# Mutating a minibinder against a BolA family protein

The target is a transcriptional regulator of the BolA protein family from Roseibium hamelinense.

Target sequence: MSVKKTIETKLQEQFAPVHLNVIDESENHRGHGGWREGGETHFRVQIASTAFDGMSRVNRHRAINDVLAQELQDGVHALAIEARSPDEPDTRIR

Starting binder sequence: SIERAIRLFERLLPALVESGDEEGAPEIIRRELEEEGFEFTDEELERIMDEFERRARRYERRLRRRGDPRARQVDRILLLFNSYLLISNQ

Computed backbone of the complex, before any changes:
């Protein structure tokens, strides 16, 4: 199973998101530090879930990092996270 | 220290937005944060993320007043800082 699919599966199981998009951005970093053979080292995650209701930004990032701890240990070098409650505005990074 | 993290953000945010190097920005941010070796508590991380946002919003407003289309990149740079700060935090 690819790292991308593993991340998707774990986030779906843990958070049951109403929106989930996992983007492999590794090609953009080819030849730079952190890149490795086989890719799948840099990801962007866009996730909306009621599991994040009332959670601070730090806690949302930590919850996702905890779920993906094995992948972060094993080869995922960078993980950019946009985590929102479904009721929050789509403008996202706030 | 919190102040060092904020100064890093203040230096890198305009530099990365104005360079237009969208593909290089993630690795630059990750590397700079890792080199600092920050060790923050959760409360400190929340304060830092608040400060990052405040400064990002101020810079973004200045760009928009000038009609600078690069204002669109500010949110992406902010996202990368927030995410990589938590990953790199000891």
């Amino acid at each position: 199973m690819s790292v991308k699919k593993t991340i998707e599966t774990k986030l779906q199981e843990q958070f049951a998101p109403v929106h989930l998009n996992v983007i492999d951005e590794s090609e953009n970093h080819r030849g730079h530090g952190g890149w490795r053979e086989g890719g799948e080292t840099h990801f962007r995650v866009q996730i909306a879930s009621t599991a994040f209701d009332g959670m601070s930004r730090v806690n949302r990032h930590r919850a996702i990092n905890d779920v993906l701890a094995q992948e972060l240990q094993d080869g995922v070098h960078a993980l950019a996270i946009e985590a929102r409650s479904p009721d929050e505005p789509d403008t996202r990074i706030r | 220290s919190i102040e060092r993290a904020i100064r890093l953000f203040e230096r890198l945010l305009p530099a990365l937005v104005e360079s237009g190097d969208e593909e290089g920005a993630p690795e630059i941010i990750r590397r700079e944060l890792e080199e600092e070796g920050f060790e923050f508590t959760d409360e400190e991380l929340e304060r830092i993320m608040d400060e990052f946002e405040r400064r990002a919003r101020r810079y973004e407003r200045r760009l928009r007043r000038r009609g600078d289309p690069r204002a669109r990149q500010v949110d992406r740079i902010l996202l990368l800082f927030n995410s990589y700060l938590l990953i790199s935090n000891q």

All structures and effects described here come from computational prediction, and none has been measured.

## Step 1: glutamate 46 to arginine and glutamate 53 to glutamine

Both glutamates lie in the binder's third helix and form salt bridges with target Arg57. Glu46 also hydrogen-bonds to target Ser56 and the backbone of Val58. The two mutations are predicted to compromise affinity severely. No reliable bound arrangement emerges, probably because Arg57 loses two acidic partners and faces a new positive charge.

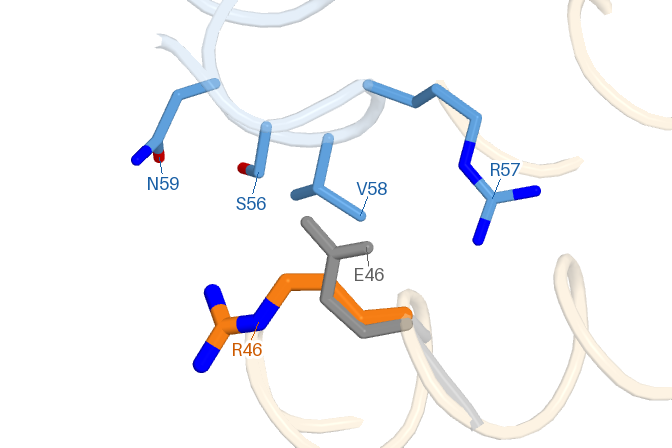
Glutamate 46 to arginine, overlaid on the earlier pose near target Ser56, Arg57 and Val58, with the old side chain gray, the new one orange and target residues blue. The close-ups each come from a single predicted structure, whose polar contacts are dashed; the text counts only contacts that most of the models share.

## Step 2: methionine 49 to glutamate and glutamate 53 to arginine

Binder Met49 packs against target Arg57, beside the salt bridge from Glu53. In this variant, predicted recognition of the target is far poorer. The binder's placement becomes uncertain. Lost nonpolar packing and repulsion between arginines could both contribute.

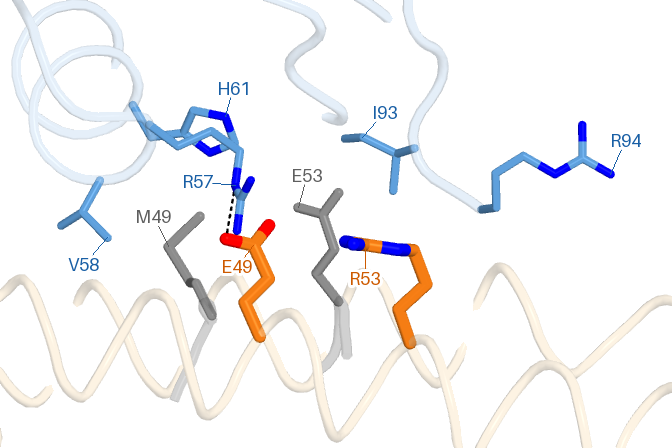
Methionine 49 to glutamate and glutamate 53 to arginine, near target Arg57, Val58 and His61.

## Step 3: serine 83 to alanine and leucine 86 to glutamate

In the binder's fourth helix, Ser83 hydrogen-bonds to the backbone of target Ile81, and Leu86 rests on target Val58 and His61. With these mutations, the binder's modelled hold is much weaker. The complex cannot be placed with confidence. Alanine lacks the hydroxyl, and glutamate brings charge to a nonpolar contact, which is plausibly costly.

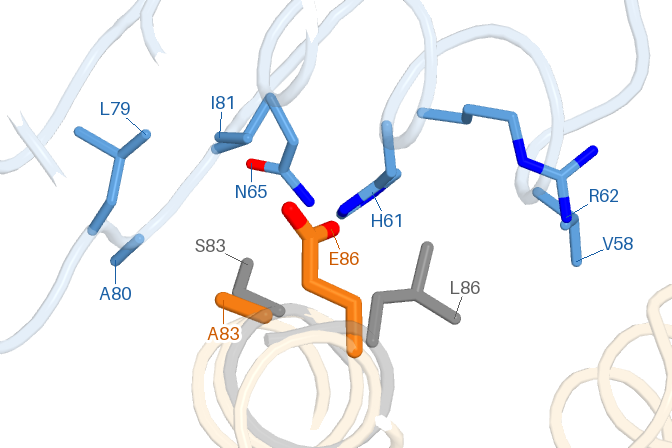
Serine 83 to alanine and leucine 86 to glutamate, overlaid on the earlier pose near target Val58, His61 and Ile81.

## Step 4: glutamate 53 to arginine and isoleucine 87 to glycine

Binder Glu53 pairs with target Arg57, while Ile87 only grazes target Asn65. This variant is predicted to lose affinity. Its position on the target is unresolved. Charge reversal is again a suspect, but glycine may also loosen the fourth helix.

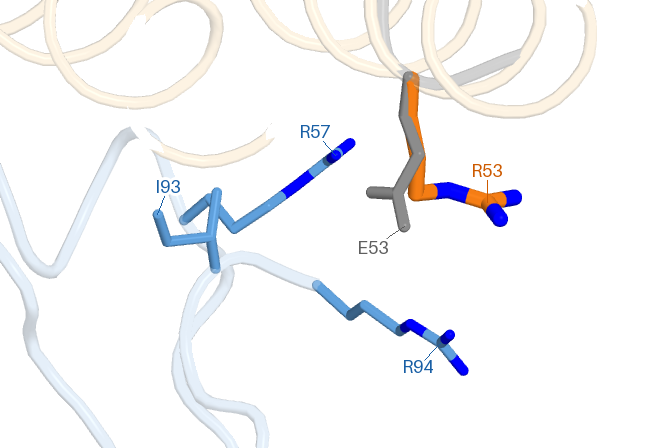
Glutamate 53 to arginine, overlaid on the earlier pose near target Arg57 and Arg94.

## Step 5: glutamate 27 to lysine and isoleucine 87 to phenylalanine

Glu27, in the binder's second helix, brushes target His42 and His77, and Ile87 makes slight contact with target Asn65. Upon mutation, the complex is expected to form about as readily. Lys27 finds no lasting partner, Phe87 packs on target Leu72, and binder Leu79 gains contact with target Ala80. These peripheral positions appear tolerant. The starting design remains the best design so far.

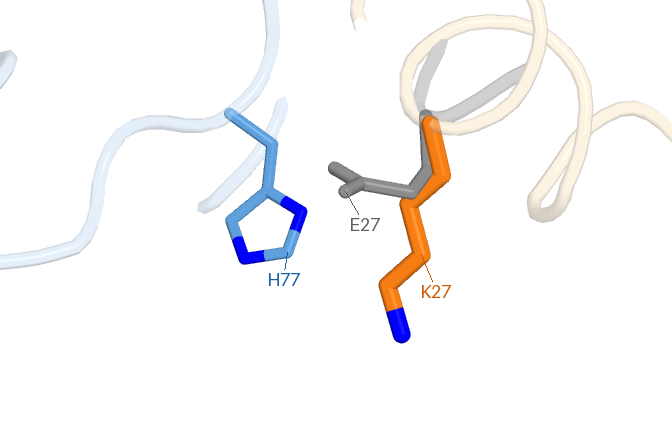
Glutamate 27 to lysine near target His77, with the old binder overlaid on the new pose.

## Step 6: glutamate 53 to tyrosine and leucine 79 to arginine

Binder Glu53 supplies a salt bridge to target Arg57, and Leu79 lies against Glu82 on a target strand. These mutations sharply compromise predicted affinity. No dependable pose is found. Tyrosine cannot replace the negative charge, and arginine may fit poorly near target Arg44 and Arg92, despite the acidic Glu82.

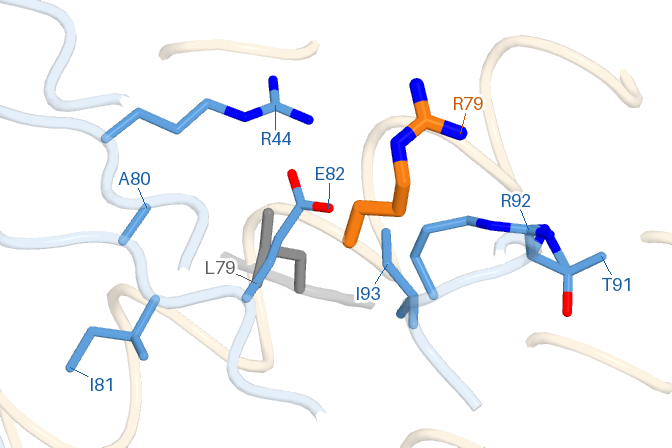
Leucine 79 to arginine, overlaid on the earlier pose near target Arg44, Glu82 and Arg92.

## Step 7: leucine 86 to isoleucine

Binder Leu86 packs against Val58 and His61 on a target helix. In the isoleucine variant, predicted recognition is better. Ile86 keeps both partners, and neighboring Ile87 now packs on target Asn65. Isoleucine is similarly hydrophobic but branches closer to the backbone, which may seat the two helices more snugly. This becomes the best design so far.

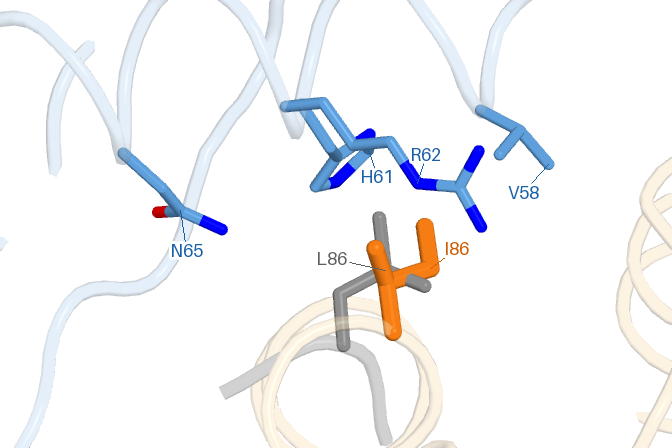
Leucine 86 to isoleucine, near target Val58, His61 and Asn65.

## Step 8: aspartate 50 to proline and leucine 78 to isoleucine

Binder Asp50 forms a salt bridge with target Arg57, whereas Leu78 has no persistent target contact. In this variant, the computed hold on the target is far weaker. The binding geometry is uncertain. Proline is the likelier cause, since it removes the charge and lacks the backbone amide hydrogen that a helix needs.

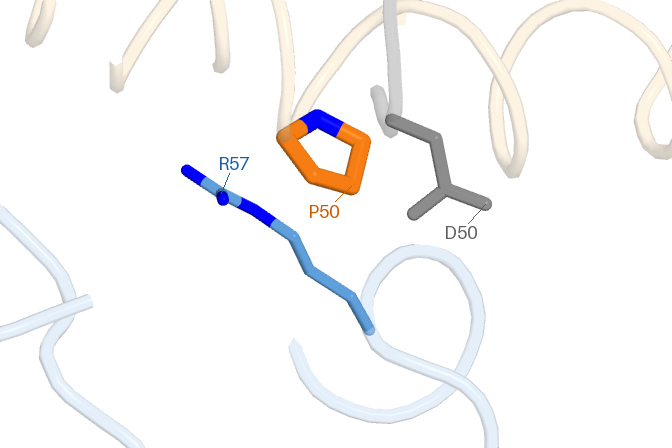
Aspartate 50 to proline, beside target Arg57.

## Step 9: aspartate 75 to glutamate and isoleucine 86 to leucine

Binder Asp75 just reaches target Arg92, and Ile86 sits on target Val58 and His61. The variant loses affinity in the prediction. Glu75 packs on target Arg92 and Ile93 but approaches the like charge of Glu82. Leu86 keeps the same partners, while binder Ile87 loses its packing on target Asn65. Undoing step 7 could account for the decline, and repulsion may add to it.

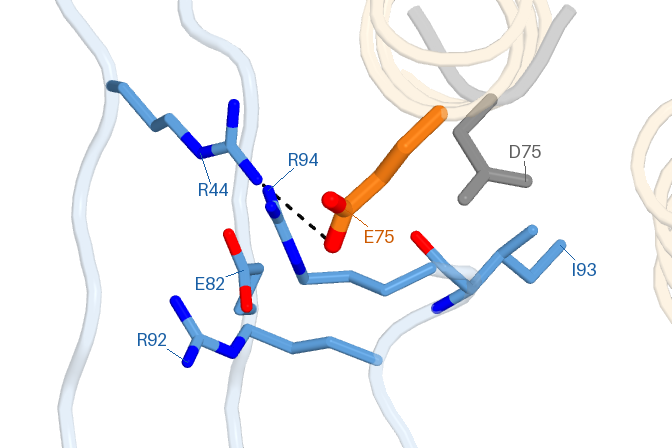
Aspartate 75 to glutamate, near target Glu82, Arg92 and Ile93.

## Step 10: glutamate 46 to aspartate

Binder Glu46 forms a salt bridge with target Arg57, packs against Arg57 and Val58, and hydrogen-bonds to the backbone of both. Upon shortening it to aspartate, the complex is predicted to form less readily. The salt bridge survives, but the packing and the side chain's bonds to the target backbone disappear. Charge alone therefore seems insufficient, as glutamate's extra methylene provides the reach.

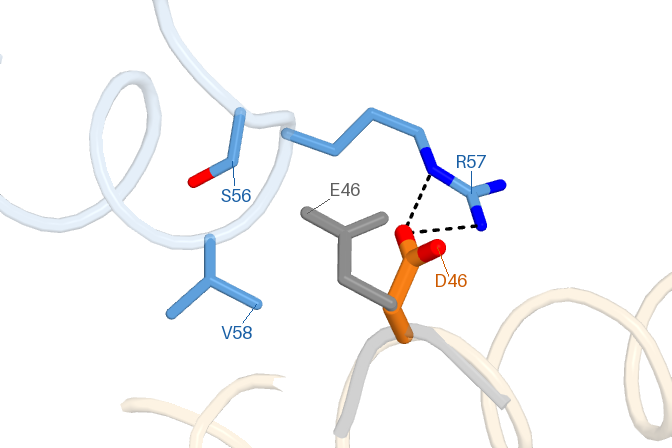
Glutamate 46 to aspartate, near target Ser56, Arg57 and Val58.

## Step 11: glutamate 23 to leucine and arginine 57 to tyrosine

Binder Glu23 lightly touches target Glu27 and His42, and the binder's own Arg57 has no regular partner on the target. These mutations are predicted to spare affinity. Leu23 skims target His32, and Tyr57 skims target Thr91, Arg92 and Arg94. Both probably bury too little surface to matter, and contacts shifting elsewhere bring no net gain.

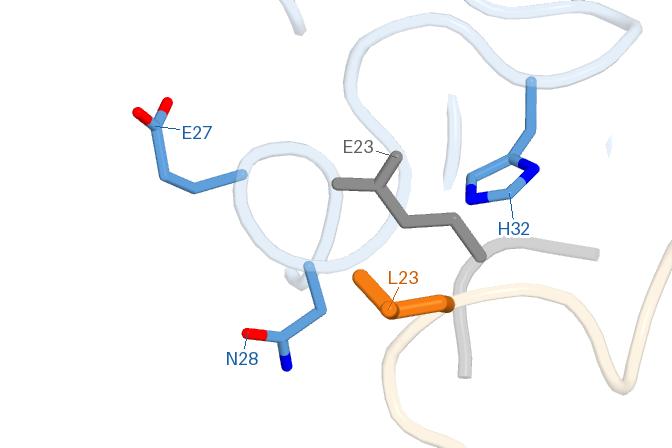
Glutamate 23 to leucine, near target Glu27, Asn28 and His32.

## Step 12: proline 26 to aspartate and aspartate 50 to threonine

Binder Pro26 packs on target His42 and Ala78, and Asp50 pairs with target Arg57. In this variant, modelled recognition is essentially intact. Asp26 hydrogen-bonds to His42, and Thr50 to Arg57. A neutral polar group can apparently serve at position 50, which suggests that the trouble in step 8 goes beyond lost charge.

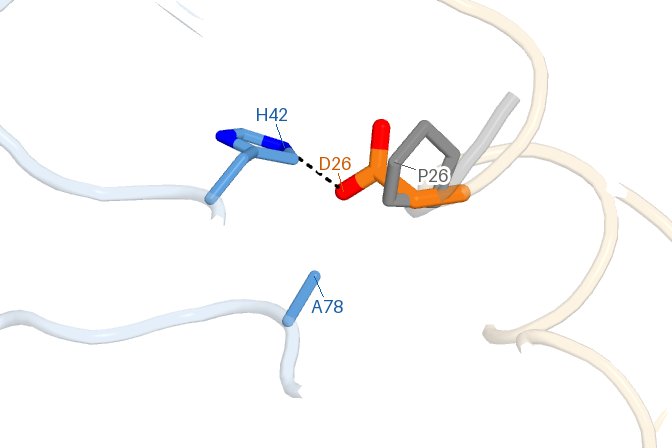
Proline 26 to aspartate, near target His42 and Ala78.

## Step 13: aspartate 42 to phenylalanine

Asp42, early in the binder's third helix, forms a salt bridge with target Arg62. In the phenylalanine variant, the binder's predicted hold is weaker. The ring packs on target Ser56, Val58 and Asn59, but this added contact seems not to repay the loss of the charge pair at a largely polar site.

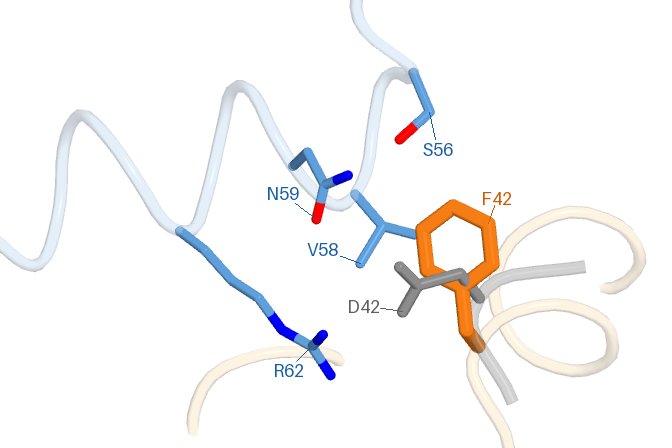
Aspartate 42 to phenylalanine, near target Ser56, Val58, Asn59 and Arg62.

## Step 14: glutamate 27 to threonine and serine 83 to glycine

Binder Glu27 now hydrogen-bonds to target His77, and Ser83 to the backbone of target Leu79 and Ile81. The variant is expected to keep its affinity. Thr27 loses contact and Gly83 only brushes target His61, while binder Asp75 gains a salt bridge with target Arg44. The serine hydroxyl appears dispensable here, which points toward Glu86 as the main problem in step 3.

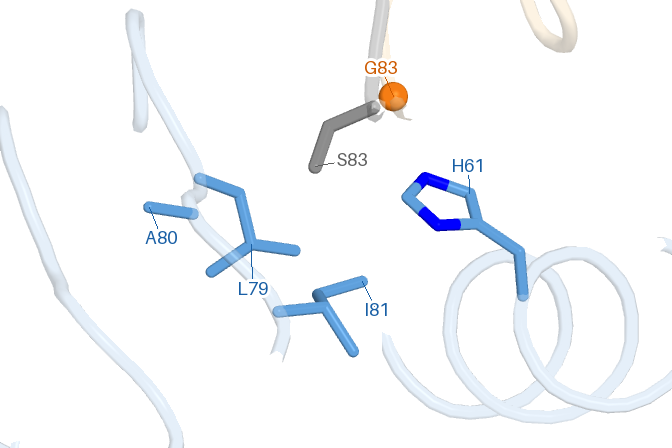
Serine 83 to glycine, near target His61, Leu79 and Ile81.

## Step 15: glutamate 23 to asparagine and leucine 79 to valine

Binder Glu23 grazes target Glu27 and His42, while Leu79 packs on target Ala80 and Glu82. Upon mutation, the modelled complex forms more readily. Asn23 packs on target Asn28 and makes a backbone hydrogen bond with His29, and Val79 retains both of leucine's partners. Binder Ile87 also reaches target Leu72, although some contacts around target His77 to Leu79 are lost. The new polar contact or valine's compact fit could be responsible. Both mutations enter the best design so far.

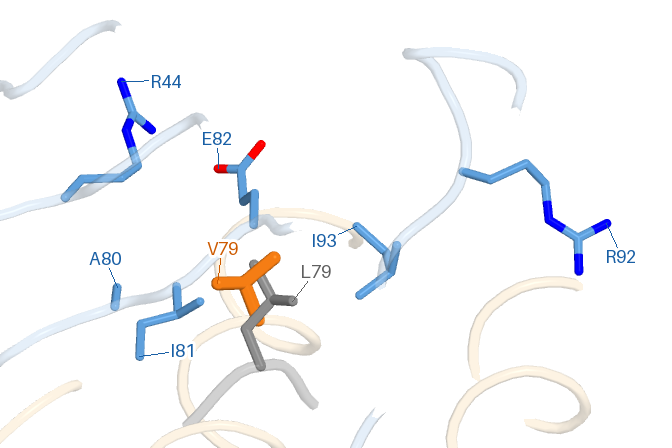
Leucine 79 to valine, near target Ala80, Ile81 and Glu82.

## Step 16: leucine 78 to valine and tyrosine 84 to leucine

Binder Leu78 makes no sustained target contact, and Tyr84 packs on target Ala78. Together the mutations boost predicted affinity. Val78 packs against target Arg92, while Leu84 has no steady partner. Elsewhere, binder Asp75 forms a salt bridge with Arg92, Arg76 packs on target Arg44, and Pro26 regains contact with Ala78. The smaller side chains may let the helix settle closer, though neither can be credited alone. This is now the best design so far.

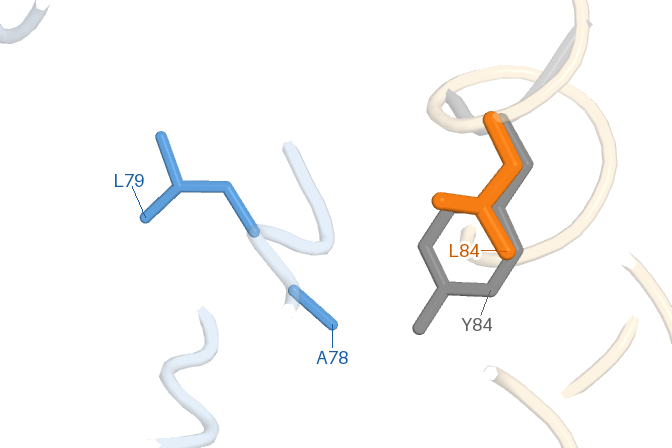
Tyrosine 84 to leucine, near target Ala78 and Leu79.

## Step 17: threonine 41 to serine and isoleucine 87 to methionine

Thr41 lies in a binder loop without stable target contact, and Ile87 packs on target Asn65. In this variant, computed recognition is about the same. Ser41 remains unengaged, and Met87 touches both Asn65 and Leu72 of the target. As in step 5, reaching Leu72 with another large nonpolar residue brings no evident advantage.

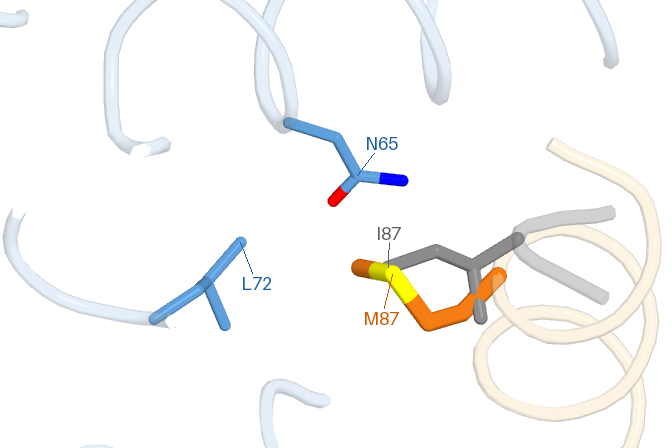
Isoleucine 87 to methionine, near target Asn65 and Leu72.

## Step 18: methionine 49 to tyrosine and tyrosine 59 to leucine

Binder Met49 lies against target Arg57, while Tyr59 does not consistently touch the target. With both mutated, the binder's hold is predicted to be weaker. Tyr49 packs on Arg57 and Val58, and Leu59 stays out of contact. Binder Ile87 and Gln90 lose their contacts with target Asn65, and Arg30 its bond to the backbone of target His77. The rigid ring may displace the binder, although Leu59 could also alter its fold.

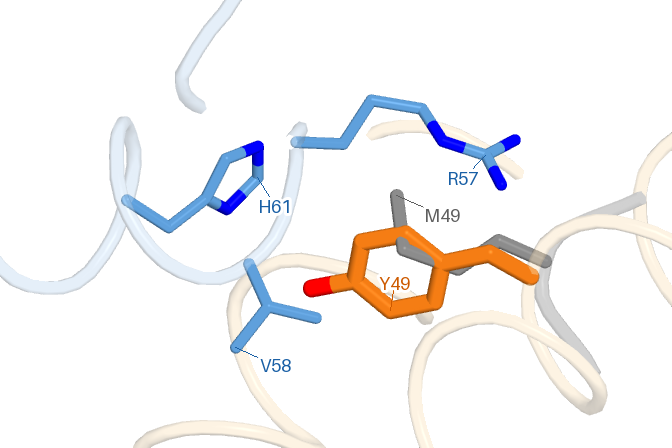
Methionine 49 to tyrosine, near target Arg57, Val58 and His61.

## The final design

The best design overall comes from step 16 and carries Asn23, Val78, Val79, Leu84 and Ile86. It is predicted to bind far better than the starting design, with a confidently modelled interface.

Final binder sequence: SIERAIRLFERLLPALVESGDENGAPEIIRRELEEEGFEFTDEELERIMDEFERRARRYERRLRRRGDPRARQVDRIVVLFNSLLIISNQ

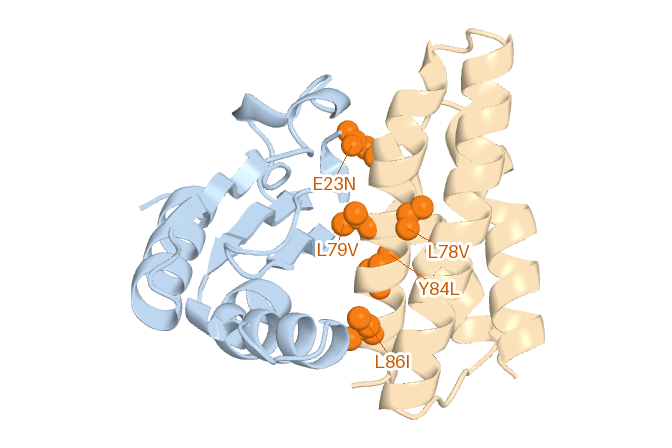
The final complex, with the target pale blue, the binder pale orange and side chains that differ from the start shown as orange spheres.

## What the target wants from a binder

The predictions favor an acidic third helix facing target Arg57 and Arg62. Binder position 46 prefers glutamate, long enough to reach the backbone of target Arg57 and Val58, and position 42 prefers aspartate to an aromatic ring. Position 50 accepts aspartate or threonine. Met49 and Glu53 are worth keeping, although neither is mutated alone and Glu53 is not among the final contacts.

On the fourth helix, the predictions favor branched nonpolar side chains: isoleucine at 86 against target Val58 and His61, valine at 79 against Ala80 and Glu82, and valine at 78 against Arg92. The valines are supported only alongside Asn23 and Leu84, respectively. Position 87 accepts several large nonpolar residues, and the second helix, which meets target His29, His42 and His77, tolerates varied substitutions.

The predictions argue against positive charge facing target Arg57, charged residues at binder positions 79 and 86, and proline within the third helix. Extra bulk is no sure gain, since phenylalanine at 42 adds packing yet lowers predicted affinity.